The target is a DUF4398 domain-containing protein from Nannocystis.

Target sequence: MPRLSLGLWLVLVFACGESPREVYTQGMKAEGEAERGPCKLVFDPQIGQNVISGDQIQSCLKGQEEALALYDKASALGLKDLDFERTRERARERAKRLQGMLTTLRELEQPEYPGGKAP

Starting binder: QSLEELEEYAERVVRREVKKAEPKHPEEIFEEAVEQAIESVRLLEEQGKATPAAVRRVAIQTFLVNFANED

All structures and outcomes here come from computation, not from measurement.

Mutant 1 is V65A, in binder helix 3, where V65 rests against target N50 and V51. The variant's predicted grip on the target is far tighter than before. A65 only grazes target L41 and N50, while binder T62 settles against target Q49. A small side chain probably lets the helix seat better. V65A enters the running best.

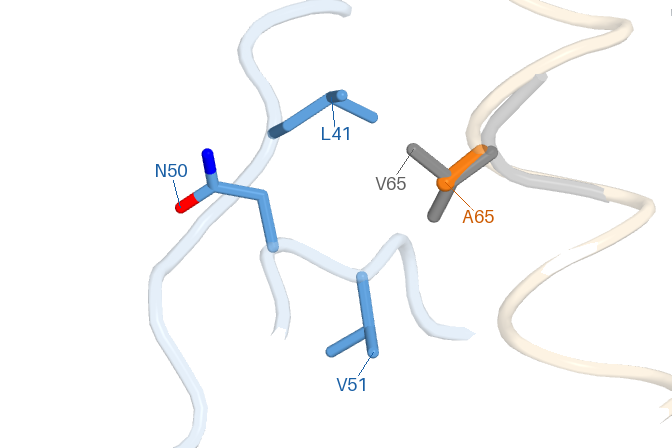
V65A with target L41, N50 and V51, showing the old side chain in gray, the new one in orange and target residues in blue. Only one of the repeated predictions is pictured each time, with dashes for its possible hydrogen bonds; the discussion ignores those that don't recur across predictions.

Mutant 2 is T62A, at the helix 3 residue lying against target Q49. Engineered into the running best, the swap roughly preserves predicted binding. The backbones of binder A62 and V58 now hydrogen-bond to Q49, perhaps offsetting the contacts that binder Q36 loses there. T62 stays.

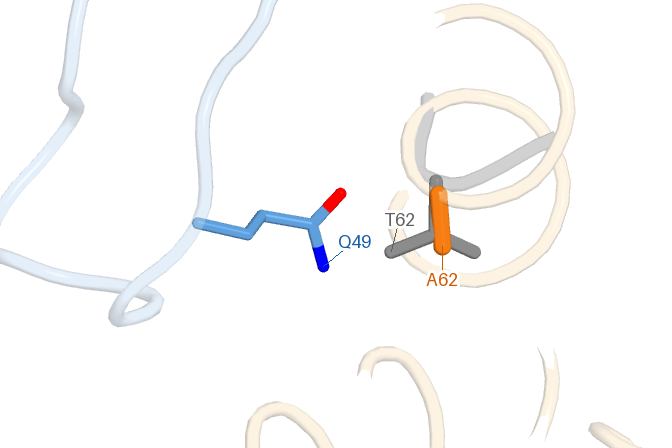
T62A with target Q49.

Mutant 3 pairs Q36T with A65I. Q36, in helix 2, leans on target Q49 and hydrogen-bonds to it through its own backbone; A65 skims target L41 and N50. For this variant, the computed strength of binding shrinks sharply. T36 still touches Q49, and I65 presses on target L41, N50, V51 and I52. The binder shifts, and its Y9 and R16 lose target E112. Crowding at position 65 may contribute, but this mutant cannot separate the swaps. Neither is kept.

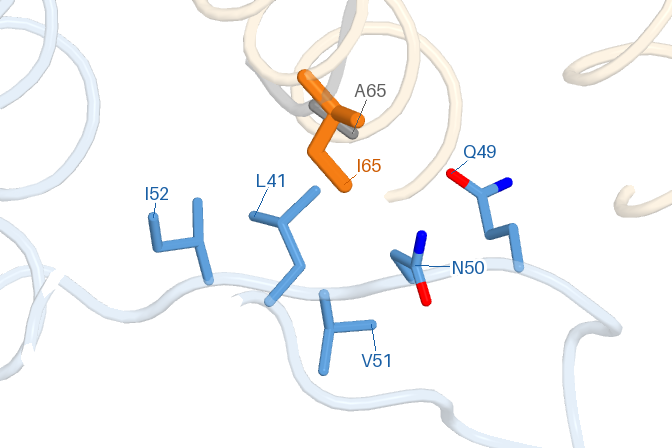
A65I with target L41, Q49, N50, V51 and I52.

Mutant 4 replaces only the alanine beside target L41 and N50. Logged A65I. Predicted affinity for the target: worsened. I65 meets target N50 and I52, but binder Q36 loses target Q49 and binder R16 loses its salt bridge to target E112. Local bulk seems to cost contacts elsewhere, and the steeper fall in mutant 3 suggests that Q36T adds harm there. A65 stays.

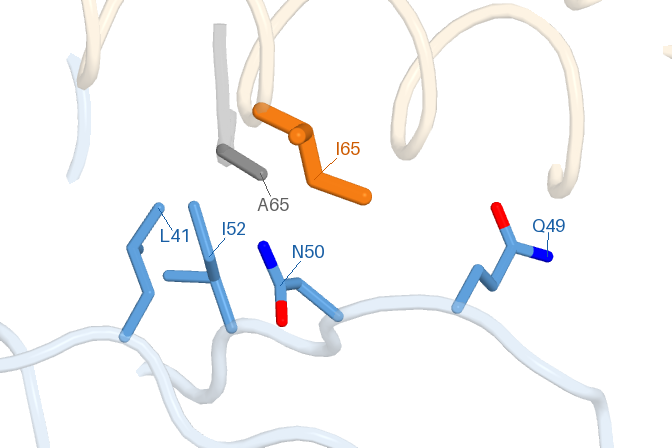
A65I with target L41, Q49, N50 and I52.

Mutant 5 combines R12E and A65L. R12, in helix 1, has no lasting target contact, and A65 lightly brushes target L41 and N50. Binding-wise, the variant is predicted to be badly impaired. E12 finds no partner, L65 contacts target L41, Q49 and N50, and binder Y9 and R16 again lose target E112. Bulk at 65, the charge reversal at 12 or both could be responsible. Both are dropped.

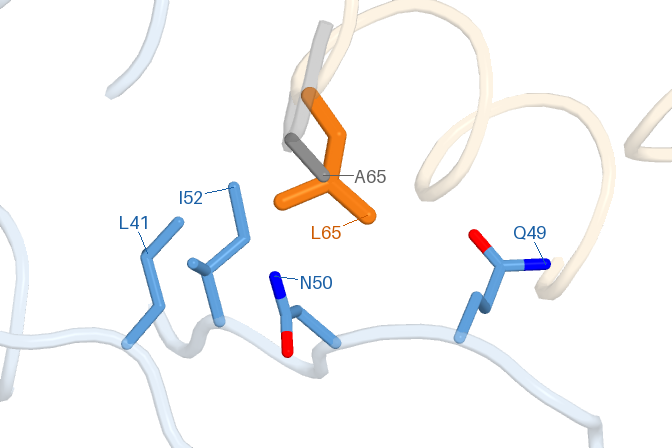
A65L with target L41, Q49, N50 and I52.

Mutant 6 is I60F, in helix 3, where I60 sits against target L108. Versus the running best, the variant is predicted to be much the weaker binder. No reliable bound arrangement emerges, so its contacts cannot be read. The ring may simply be too large for the space. The swap is discarded.

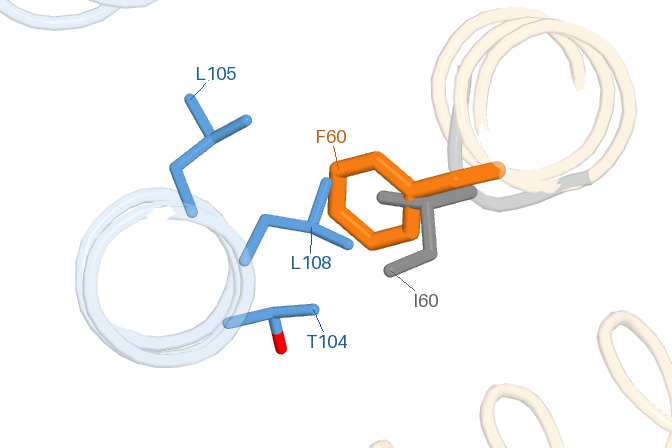
I60F with target T104, L105 and L108.

Mutant 7 joins L43V and Q61R. L43, in helix 2, lies on target I47; Q61, in helix 3, hardly reaches target I47 and V51. The variant's modelled grip is far looser than before. R61 touches target L108 and hydrogen-bonds to the backbone of target I52. However, V43 only skims target Q46 and I47, and binder S40 loses its hydrogen bond to the I47 backbone. A poorer hold on this loop is a plausible cause, though neither swap is tested alone. Neither is kept.

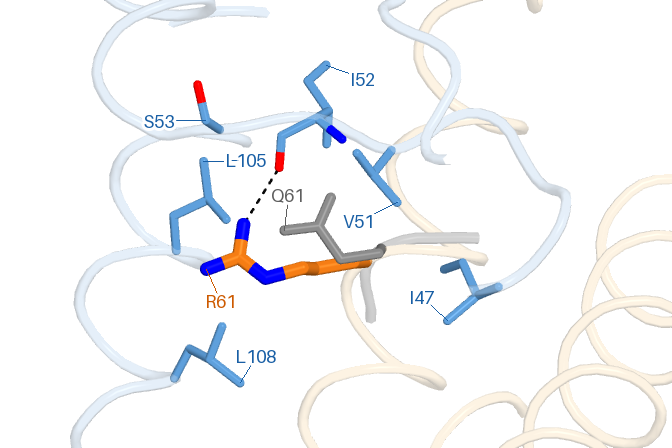
Q61R with target I47, V51, I52 and L108.

Mutant 8 carries R12L and R57V. R12 has no steady partner on the target, while R57, in helix 3, leans on target L108. Engineered into the running best, the pair greatly loosens predicted binding. L12 makes no stable contact and V57 still meets L108, but binder Y9 and R16 lose target E112, and binder R56 loses its hydrogen bond to the target E107 backbone. Either swap might unsettle this polar cluster. Both are dropped.

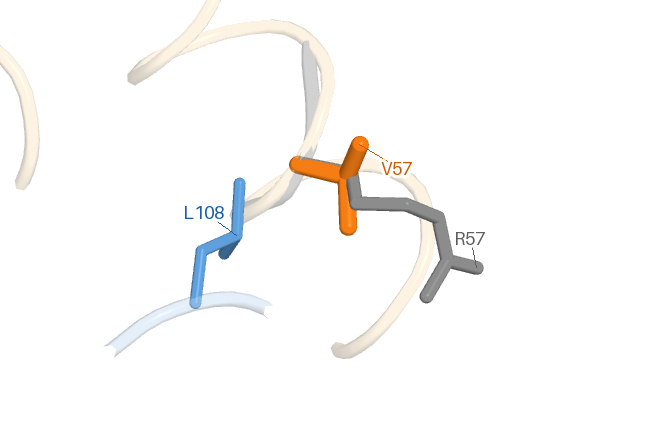
R57V with target L108.

Mutant 9 is E7L, at a helix 1 position with no regular target contact. For this variant, the predicted strength of binding persists. L7 also stays clear of the target, which probably explains the tolerance. The running best keeps E7.

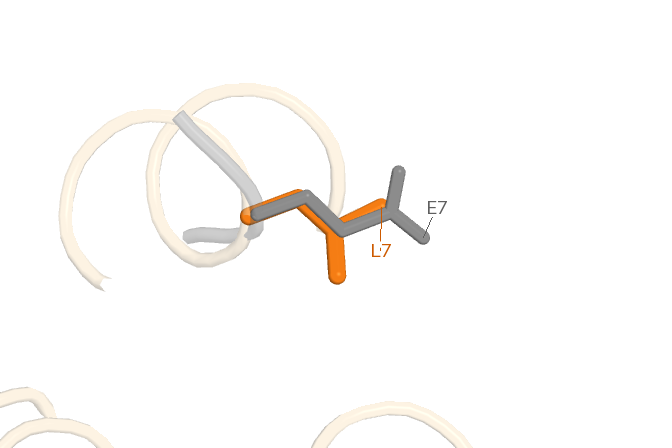
E7L, with no target residue near enough to draw.

Mutant 10 shortens the helix 3 isoleucine that rests on target L108. Logged I60V. Computed affinity for the target: improved. V60 still rests on L108, and the contacts do not explain the gain. Together with I60F, the result suggests a tight space that suits a compact hydrophobic side chain. I60V joins V65A in the running best.

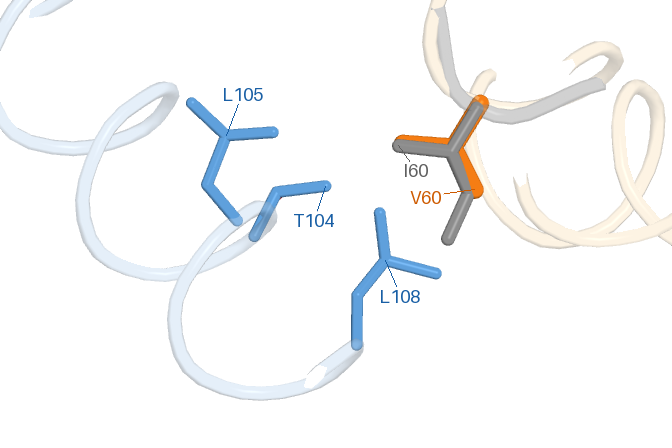
I60V with target T104, L105 and L108.

Mutant 11 combines A68F and E70D. A68, late in helix 3, touches target M101; in the following loop, the E70 backbone hydrogen-bonds to target R97. Binding-wise, the variant is predicted to be improved. F68 nestles among target C39, L41, I52, L98 and M101. The backbones of F68 and D70 both bond to R97, binder D71 gains a salt bridge to target R94, and binder Y9 reaches target A118. Filling a hydrophobic pocket is a likely contribution, although the swaps arrive together. Both are carried forward.

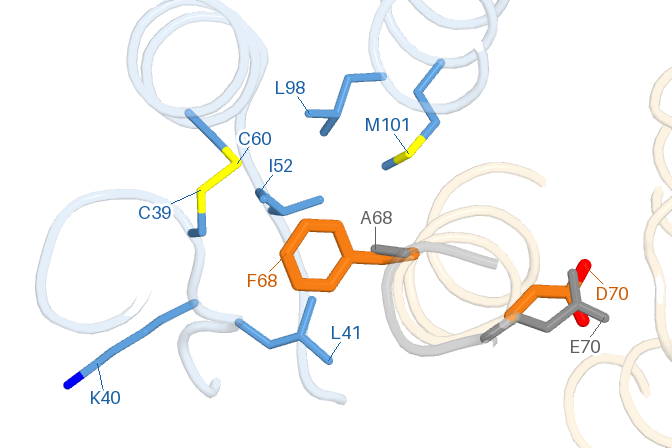
A68F and E70D with target C39, L41, I52, L98 and M101.

Mutant 12 is F68Y, adding a hydroxyl to the ring held among target C39, L41, I52, L98 and M101. Versus the running best, the variant is expected to be the weaker binder. Y68 hydrogen-bonds to the C39 backbone but loses I52. Binder E39, A65 and D71 also lose contacts with target Q49, L41 and R94, respectively. Accommodating a polar group in this greasy pocket probably displaces the ring. F68 stays.

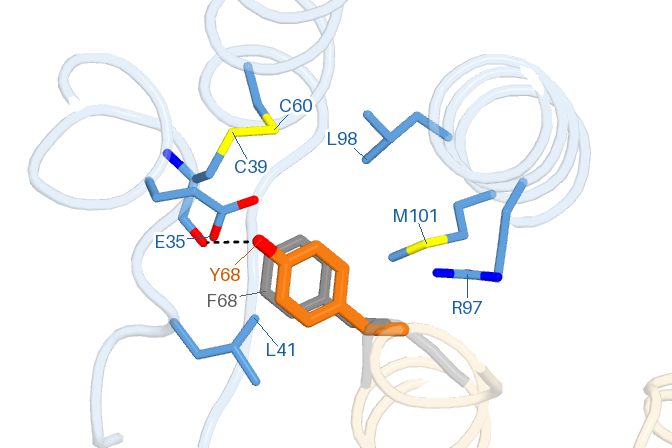
F68Y with target C39, L41, R97, L98 and M101.

Mutant 13 is D70W, at the loop residue whose backbone bonds to target R97. The variant's predicted grip is far looser than before. W70 holds no steady contact, and binder F68 also loses its backbone bond to R97. A large indole may distort the tail, and it removes a negative charge near the target's arginines. D70 stays.

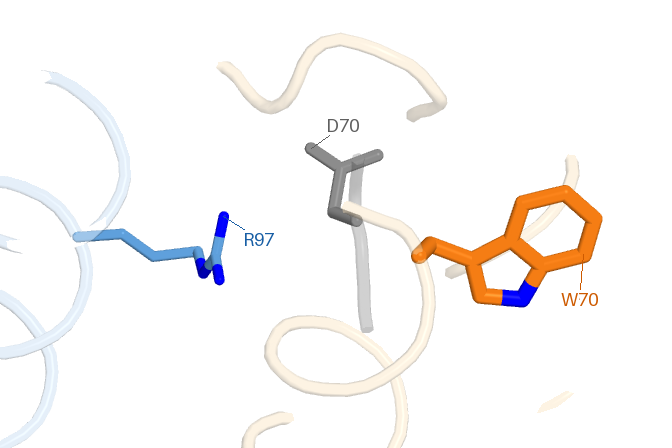
D70W with target R97.

Mutant 14 is R57N, replacing the helix 3 arginine that lies along target L108. Engineered into the running best, the swap leaves computed binding about the same. N57 scarcely reaches L108, and binder Y9 slips off target A118, so these contacts seem dispensable. The fall in mutant 8 may therefore reflect losing R12 or placing valine in particular at 57. R57 stays.

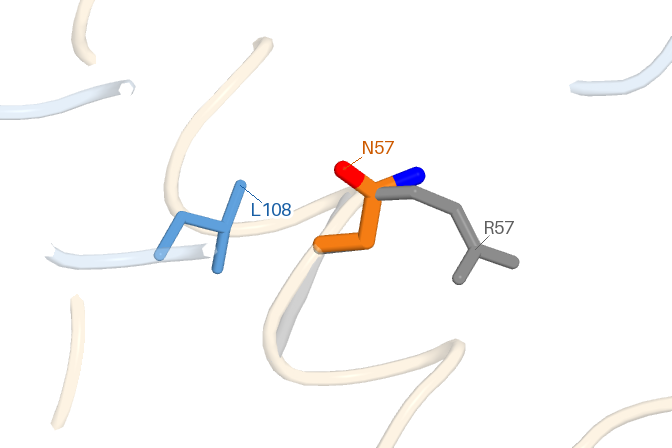
R57N with target L108.

Mutant 15 is F68D, replacing the ring that contacts target C39, L41, I52, L98 and M101. For this variant, the modelled strength of binding shrinks. D68 forms a salt bridge with target R94 and bonds through its backbone to target R94 and R97, but retains only M101 from the pocket. The polar gains apparently do not repay the lost hydrophobic burial. F68 stays.

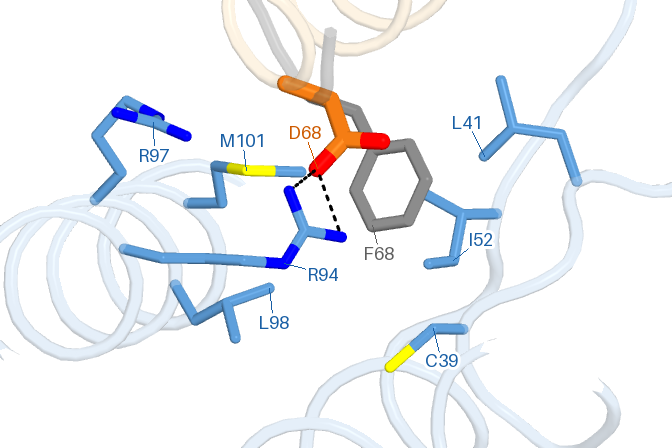
F68D with target C39, L41, I52, R94, R97, L98 and M101.

Mutant 16 changes the helix 3 proline that touches target K117 and A118. Logged P52L. Predicted affinity for the target: roughly maintained. L52 has no lasting contact, and binder Y9 loses A118 too, suggesting that this end of the target contributes little. P52 stays.

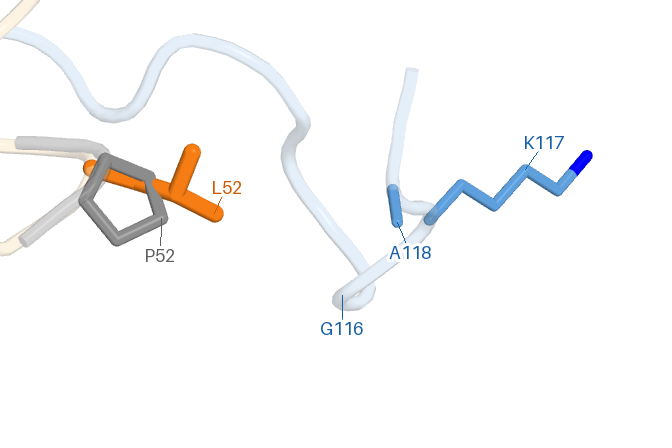
P52L with target G116, K117 and A118.

The overall best is mutant 11, carrying I60V, V65A, A68F and E70D. It is predicted to bind far better than the start, and its interface is modelled with confidence.

Final binder: QSLEELEEYAERVVRREVKKAEPKHPEEIFEEAVEQAIESVRLLEEQGKATPAAVRRVAVQTFLANFFNDD

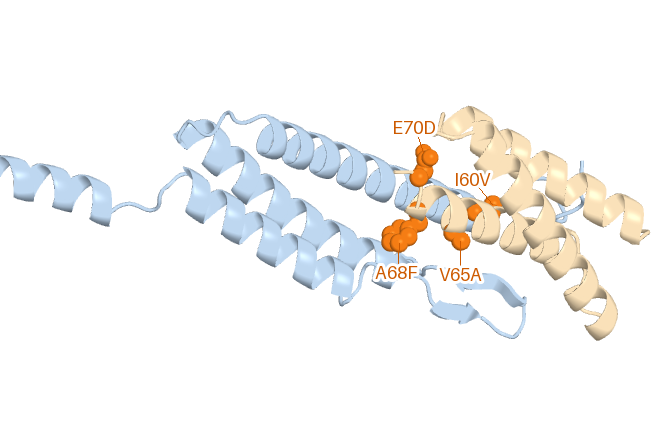
The final complex, with the target in pale blue, the binder in pale orange and the I60V, V65A, A68F and E70D side chains as orange spheres.

The predictions favor a binder whose helix 3 matches side-chain size to the target's hydrophobic surface. That means valine at 60 against target L108, alanine at 65 beside target L41, and phenylalanine at 68 in the pocket of target C39, L41, I52, L98 and M101. Binder L64 and F67, never varied, extend this face around target M101. Beyond the helix, the predictions favor an acidic tail, with the D70 backbone bonded to target R97 and D71 paired with target R94 and R97.

On the flanks, the favored design holds target I47 and Q49 with binder Q36, E39, S40 and L43, and target E112 with binder Y9, R16 and R56. Losses in these groups often accompany weaker predicted binding. Binder positions 7, 52, 57 and 62 each tolerate the single swap tried, while R12 deserves caution because both paired mutants that replace it fare much worse. The predictions argue against an aromatic ring at 60, larger aliphatic residues at 65, a hydroxyl or negative charge at 68, and tryptophan at 70.